Engineer: The target is an anti-sigma factor antagonist from the Terrabacteria group: MEITVNPVGEQAAVVQLRGRLDLLVANDVKQRLVKAVNEGFRLLVIDMSEVSFVDSSGLGALIGGLKAARLAGGDLRLAQPGAQALAMLELTTLNRVLRPFPNVTEALQASL

The starting nanobody, numbered sequentially rather than by an antibody scheme, is: EVQLVESGGGLVQPGGSLTLSCAASGFISSIKNVAWYRQAPGKKRELVAGIFNGSTKKYADSVKGRFTISRDNAKNSVYLQMNSLRAEDTAVYYCAAVALNRRTGTLLLYWGQGTLVTVSS

Predicted structure:
Amino acid sequence: MEITVNPVGEQAAVVQLRGRLDLLVANDVKQRLVKAVNEGFRLLVIDMSEVSFVDSSGLGALIGGLKAARLAGGDLRLAQPGAQALAMLELTTLNRVLRPFPNVTEALQASL
Amino acid sequence: EVQLVESGGGLVQPGGSLTLSCAASGFISSIKNVAWYRQAPGKKRELVAGIFNGSTKKYADSVKGRFTISRDNAKNSVYLQMNSLRAEDTAVYYCAAVALNRRTGTLLLYWGQGTLVTVSS
Repeated sequence: MEITVNPVGEQAAVVQLRGRLDLLVANDVKQRLVKAVNEGFRLLVIDMSEVSFVDSSGLGALIGGLKAARLAGGDLRLAQPGAQALAMLELTTLNRVLRPFPNVTEALQASL
Repeated sequence: EVQLVESGGGLVQPGGSLTLSCAASGFISSIKNVAWYRQAPGKKRELVAGIFNGSTKKYADSVKGRFTISRDNAKNSVYLQMNSLRAEDTAVYYCAAVALNRRTGTLLLYWGQGTLVTVSS
């Protein structure tokens, strides 16, 4: 799993994830998302275009980041999930909480 | 490990009916979230119908009133009854389930291989 955080303006960041978002990396991903919020990025857009696999631990990491962002008055949004990730969100019903967007631009521009 | 195998696809006329079946290996009665997806050529895979939390049925707006999802735990099977078929229903239909992976203790998504439904116009 490779994590790249790209600031967008003063209070948002695009977090690019590459590889498998699973139990082996879930804690590291969560910690990096919480750190980005603590650094002042209250809106996080998770670019999932290069995420090949998600399990329930990986979703838990994203929920942890969402919780941190919302406590800071912001949000966490998903962009470009592949078929496996999107179906995992749908079948766990987590797509109601972790909103998927078709691209990063729409995720950045969406209203709360 | 859960394995899912779809069957029942084929060629039908507009207005016709088909029943798709999804046979599961493993403990299907422990699977609470199971669904049918479809993918038409050049389109993204989309949710068609699902059974959530073991009992709650949900349908895509495009199929409501025409399709019915059901399950039979004794036969380890999930079904999709498709009535009043239209050309736009032409797609590969996939069974999907979320189930516990006993190795990792995490929930995973499992797919079947797909079964082709063609509605000739």

Analyst: All structures and outcomes here come from computation, not from experiment.

Engineer: The first step puts valine in place of Leu109, a binder residue in CDR3 that rests against the target's Gln84 and Ala87. What happens to binding?

Analyst: Predicted binding decreases sharply, so the starting design remains the incumbent. The variant has no reliable placement on the target. Valine is shorter and branches next to the backbone, so it may fail to reach the helical surface that leucine covers.

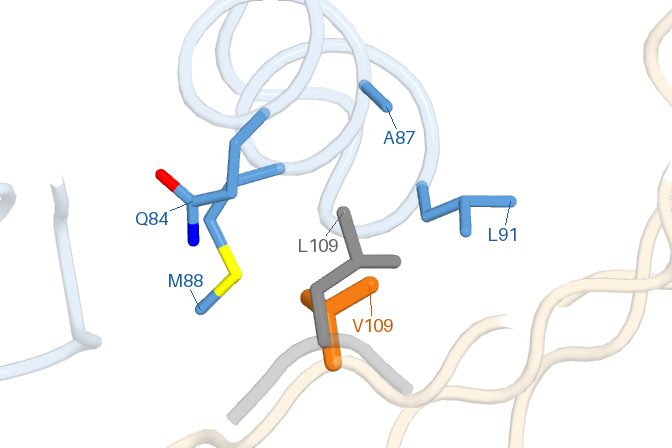
Valine (orange) in place of Leu109 (gray), overlaid on the earlier pose, with target Gln84, Ala87, Met88 and Leu91 in blue. Throughout, dashed lines are the polar contacts of just the one model drawn; only those that persist from model to model count as bonds in the text.

Engineer: Ala96, at the base of the binder's CDR3, just grazes target Leu91. Would isoleucine in its place be expected to raise or lower binding?

Analyst: Lower it, most likely, and by a lot, so alanine stays. No convincing complex emerges. The alanine methyl probably occupies a space too tight for a larger side chain.

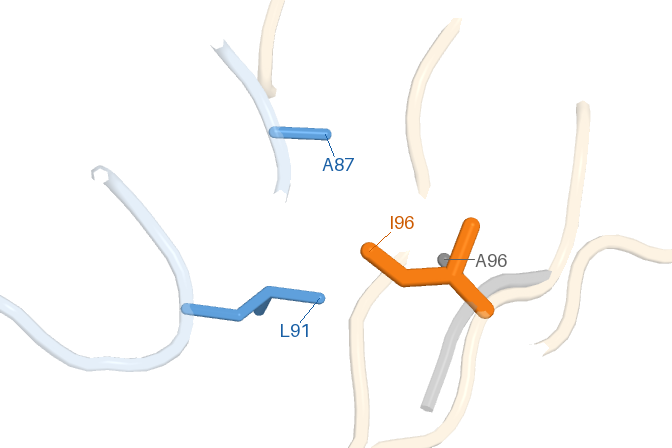
Isoleucine in place of Ala96, overlaid on the earlier pose, with target Ala87 and Leu91.

Engineer: The binder's Thr104, in CDR3, lies against target Leu23. Does leucine in place of Thr104 make a stronger binder than the incumbent, or a weaker one?

Analyst: Neither; it is predicted to bind about equally, and threonine is retained. Leucine meets the same target loop residue, which suggests that extra hydrophobic surface earns little here.

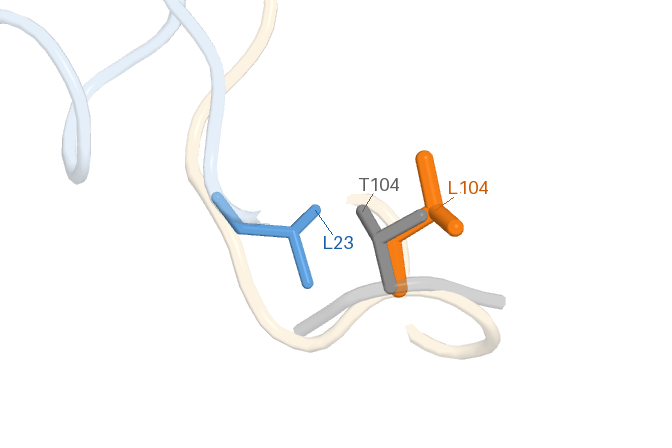
Leucine in place of Thr104, with target Leu23.

Engineer: What happens with methionine in place of Thr106, the CDR3 residue that sits against target Leu23 and Asp55?

Analyst: Modelled binding decreases, and the incumbent stands. Methionine only skims the target's Asp55, Ser56 and Ser57. Binder Leu107 also loses its packing against target Ser56, as does binder Leu108 against target Phe53. The longer side chain may be nudging this stretch of CDR3 out of position.

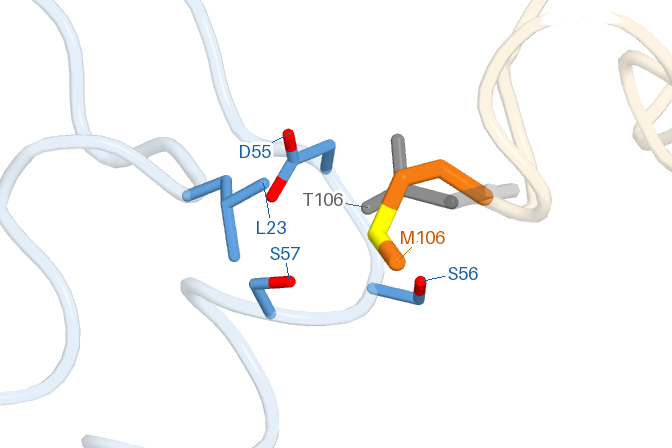
Methionine in place of Thr106, with target Leu23, Asp55, Ser56 and Ser57.

Engineer: In CDR1, Asn33 contacts target Leu91. Would glutamine in place of Asn33 be expected to raise or lower binding?

Analyst: Raise it, most likely, and this variant becomes the incumbent. Glutamine itself hardly meets Leu91, but binder Ala35 now settles against that residue. Binder Leu109 trades target Ala87 for Met88, and binder Leu108 leaves target Asp55. The gain may come from a small reseating of the interface rather than from any contact glutamine makes.

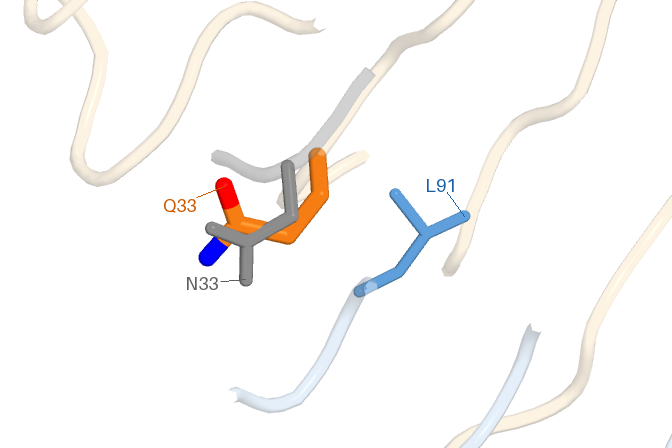
Glutamine in place of Asn33, with target Leu91.

Engineer: With Gln33 carried forward, binder Ala96 still brushes target Leu91. Does lysine in place of Ala96 give a stronger binder or a weaker one?

Analyst: A far weaker one by prediction, with no dependable bound arrangement, so it is dropped. As with isoleucine, size is the likely trouble, and burying a charge could add to the cost.

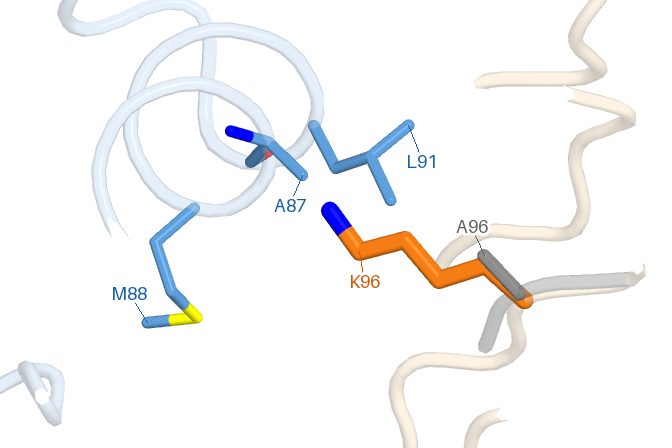
Lysine in place of Ala96, overlaid on the earlier pose, with target Ala87, Met88 and Leu91.

Engineer: Suppose that light touch on target Leu91 is changed by putting leucine in place of Ala96. What happens to binding?

Analyst: Computed binding decreases steeply, and alanine is kept. Again the binder cannot be placed with confidence. Leucine has neither lysine's charge nor isoleucine's branch beside the backbone, so bulk is the simplest explanation for all three.

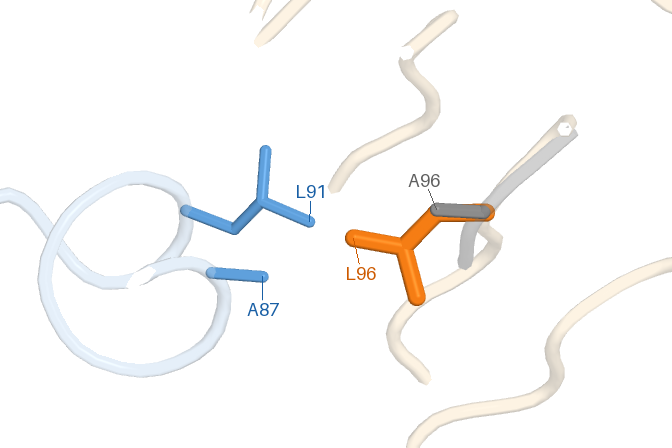
Leucine in place of Ala96, overlaid on the earlier pose, with target Ala87 and Leu91.

Engineer: Leu108 in CDR3 leans on Phe53 in a target loop. Relative to the incumbent, would glutamine in place of Leu108 raise or lower binding?

Analyst: It is expected to raise it, and Gln108 joins Gln33 in the incumbent. Glutamine keeps the Phe53 contact, while binder Thr106 gains a hydrogen bond to target Asp55. Binder Leu109 returns from target Met88 to Ala87, and binder Thr104 and Leu107 stop packing against target Leu23 and Ser56, respectively. The loop may settle differently, with the new hydrogen bond outweighing those losses.

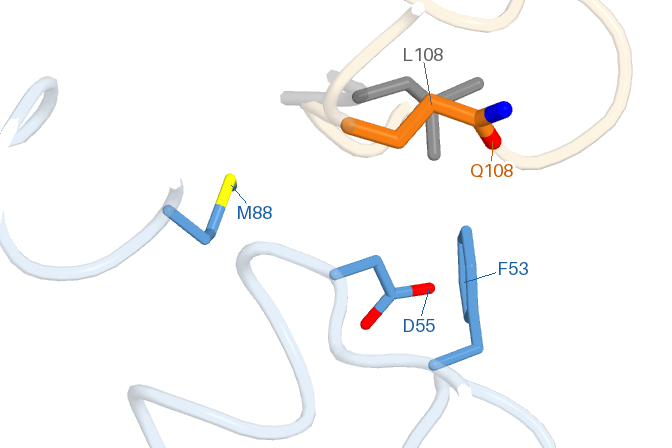
Glutamine in place of Leu108, with target Phe53, Asp55 and Met88.

Engineer: Its CDR3 neighbour Leu107 hydrogen-bonds to target Ser56 through its backbone. Is a variant with tryptophan in place of Leu107 a stronger binder or a weaker one?

Analyst: A weaker one, as modelled, so leucine stays. Tryptophan preserves the backbone bonds and even adds packing against Ser56, so the contacts don't explain the loss. Its large, rigid ring may be awkward to accommodate.

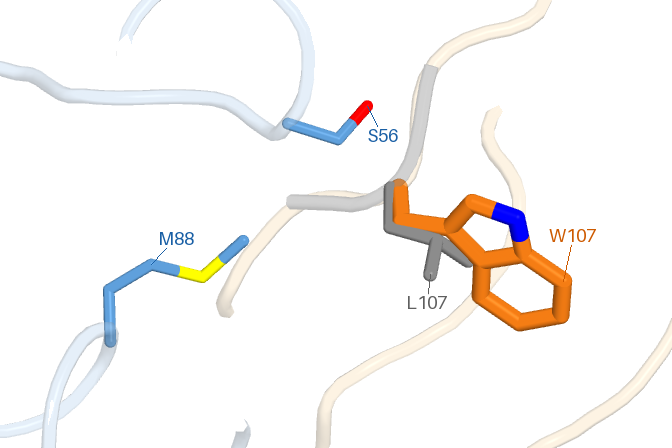
Tryptophan in place of Leu107, with target Ser56 and Met88.

Engineer: This step puts valine in place of Ala35, the CDR1 residue now resting on target Leu91. What happens to binding?

Analyst: Predicted binding decreases greatly, and the incumbent is unchanged. No trustworthy complex forms in the model. Target Leu91 probably fits so closely against alanine that valine's two extra methyl groups crowd it out.

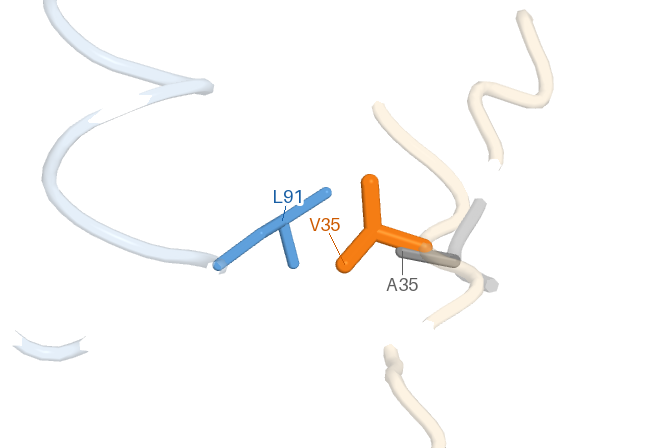
Valine in place of Ala35, overlaid on the earlier pose, with target Leu91.

Engineer: Would tyrosine in place of Leu107, whose backbone holds target Ser56, be expected to raise or lower binding?

Analyst: Lower it, most likely, so it is not adopted. The backbone hydrogen bonds survive, leaving no lost contact to blame. As with tryptophan, a flat aromatic ring may suit this site less well than leucine does.

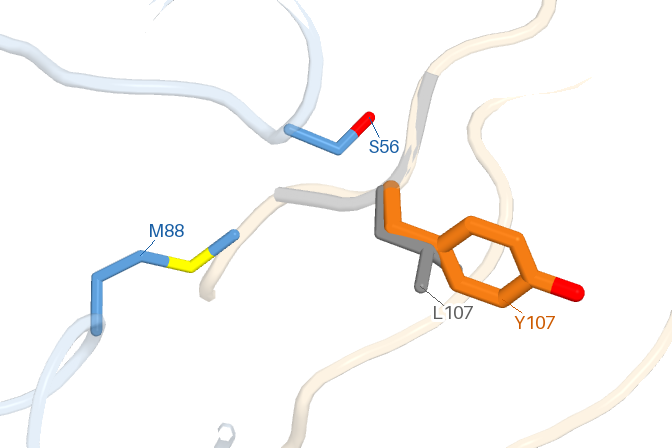
Tyrosine in place of Leu107, with target Ser56 and Met88.

Engineer: Binder Thr106 touches target Leu23 and Asp55, and now hydrogen-bonds to the latter. Does arginine in place of Thr106 make a stronger binder or a weaker one?

Analyst: A weaker one in the prediction, and threonine remains. Arginine still touches both residues and reaches target Ser57, but its hydrogen bond goes to Ser57 instead of Asp55. Binder Thr104 also regains target Leu23. No salt bridge appears despite the nearby aspartate. Together with methionine, this suggests that a compact side chain fits better than a long one.

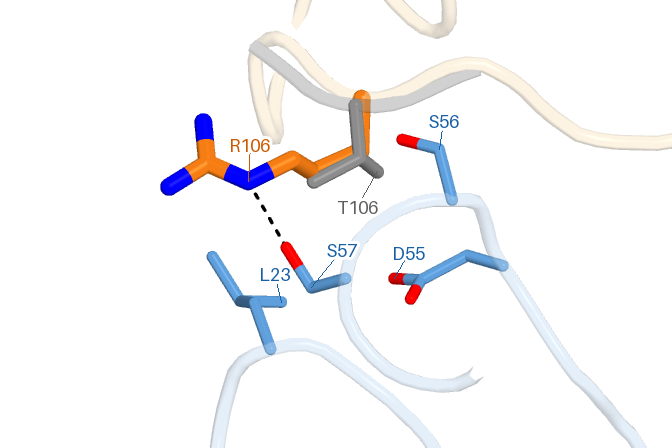
Arginine in place of Thr106, with target Leu23, Asp55, Ser56 and Ser57.

Engineer: Phe52 in CDR2 covers target Leu91 and Thr93. What happens with tyrosine in place of Phe52?

Analyst: Computed binding stays about level, so phenylalanine is kept. Tyrosine covers the same two residues. The shared ring presumably does the work, with the hydroxyl adding little benefit or cost.

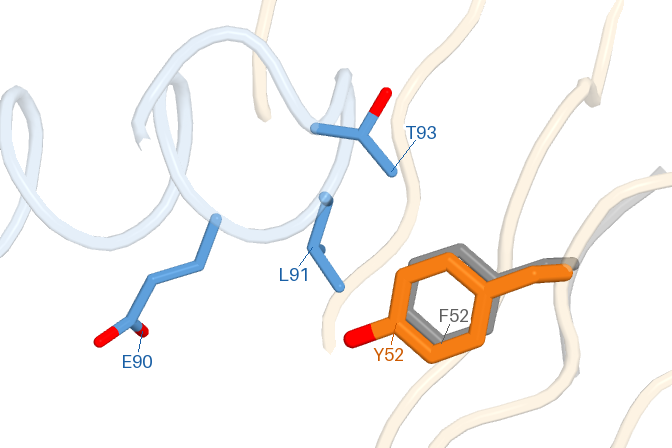
Tyrosine in place of Phe52, with target Glu90, Leu91 and Thr93.

Engineer: The incumbent's Leu109 lies against target Gln84 and Ala87. Would threonine in its place be expected to raise or lower binding?

Analyst: Lower it, most likely, and severely, so leucine is retained. The binder's position becomes uncertain. Threonine has roughly valine's shape with added polarity, so it probably leaves the same surface uncovered.

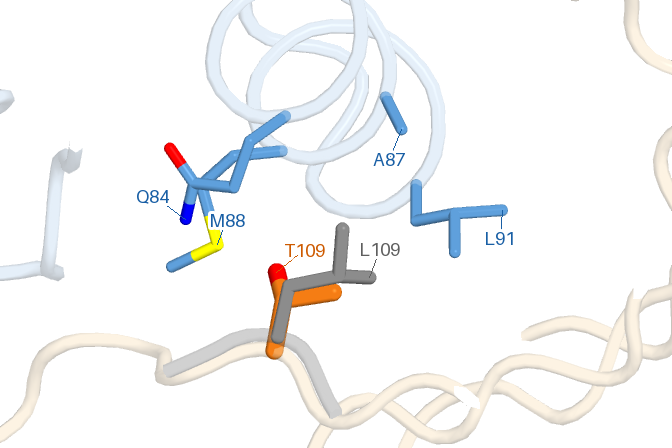
Threonine in place of Leu109, overlaid on the earlier pose, with target Gln84, Ala87, Met88 and Leu91.

Engineer: And lysine in place of Leu109, at that same contact with target Gln84 and Ala87: a stronger binder or a weaker one?

Analyst: A much weaker one, as computed, and the incumbent holds. There is no credible bound structure to inspect. Lysine has the length that valine and threonine lack, but is charged and unbranched, so the site seems to need both reach and a hydrophobic tip.

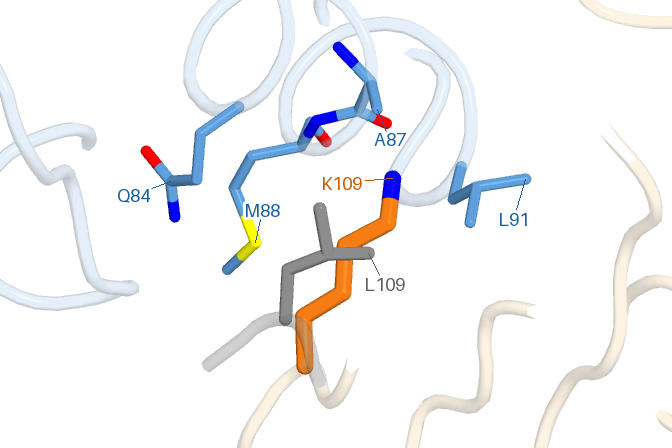
Lysine in place of Leu109, overlaid on the earlier pose, with target Gln84, Ala87, Met88 and Leu91.

Engineer: The next substitution is valine in place of Gln108, the binder residue against target Phe53. What happens to binding?

Analyst: Modelled binding stays put, and glutamine carries on. Valine also meets Phe53, while binder Leu107 and Leu109 regain packing against target Ser56 and Met88, respectively. Since valine does about as well, glutamine's earlier gain probably owes more to removing leucine than to adding an amide.

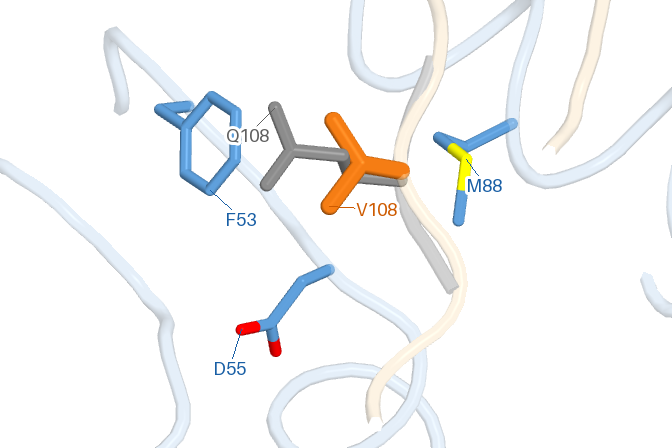
Valine in place of Gln108, with target Phe53, Asp55 and Met88.

Engineer: Would alanine in place of Leu107, the binder's backbone partner for target Ser56, be expected to raise or lower binding?

Analyst: Lower it, most likely, so the incumbent stands. The backbone bonds persist, and the contacts show no cause. Excess bulk cannot be the whole story at this position, since a small side chain also falls short.

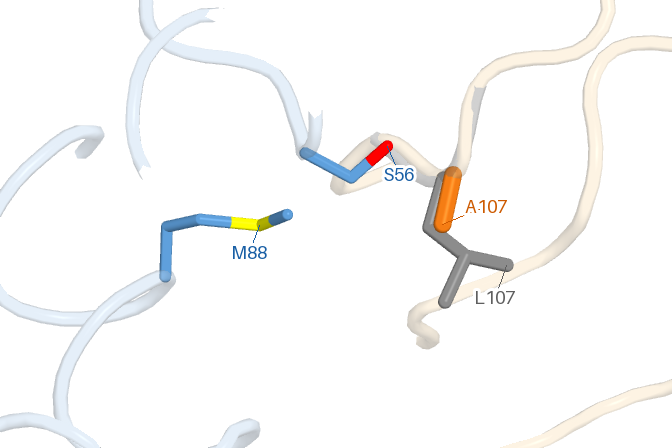
Alanine in place of Leu107, with target Ser56 and Met88.

Engineer: With isoleucine in place of Leu107, at the same backbone link to target Ser56, is the binder stronger or weaker?

Analyst: Weaker, by prediction, and leucine stays. The hydrogen bonds are again intact. Even an isomer falls short, so leucine's particular shape may support the loop's conformation or fit, though the contacts don't establish that.

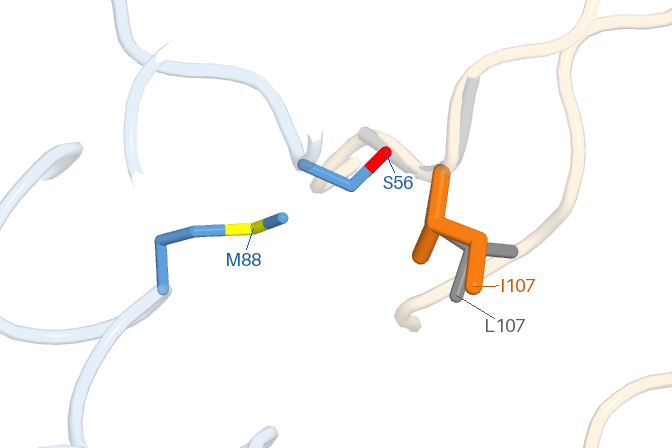
Isoleucine in place of Leu107, with target Ser56 and Met88.

Engineer: Which design comes out best overall?

Analyst: The one with glutamine in place of both Asn33 and Leu108. It is predicted to bind far better than the starting design, with a confidently modelled interface. Its sequence is: EVQLVESGGGLVQPGGSLTLSCAASGFISSIKQVAWYRQAPGKKRELVAGIFNGSTKKYADSVKGRFTISRDNAKNSVYLQMNSLRAEDTAVYYCAAVALNRRTGTLQLYWGQGTLVTVSS

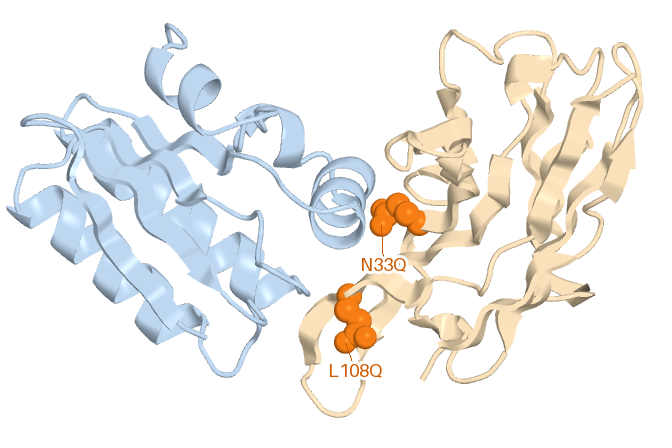
The whole final complex, with the target pale blue, the binder pale orange, and the Gln33 and Gln108 side chains as orange spheres.

Engineer: So what does this target want from a binder?

Analyst: The predictions favor a close, mostly hydrophobic fit around the target's helical Ala87, Met88 and Leu91. Binder Ala35, Tyr37, Phe52 and Val98 surround Leu91, while binder Tyr37, Leu109 and Trp111 cover Ala87. In the framework, Tyr37 also hydrogen-bonds to target Glu90, and Arg45 meets target Ala83, though no substitution tests either. On this side of the binder, the preferred residues are alanine at 35 and 96, leucine at 109, glutamine over asparagine at 33, and either phenylalanine or tyrosine at 52.

At the target's Leu23, Phe53, Asp55 and Ser56, the predictions favor a CDR3 with compact Thr106 bonding to Asp55, Leu107 pairing its backbone with Ser56, and glutamine or valine at 108 against Phe53. Binder position 104 accepts threonine or leucine.

They argue most strongly against enlarging either alanine or putting a shorter or charged residue at 109, and also against long side chains at 106 or replacing Leu107. An added contact alone is no assurance of better predicted binding.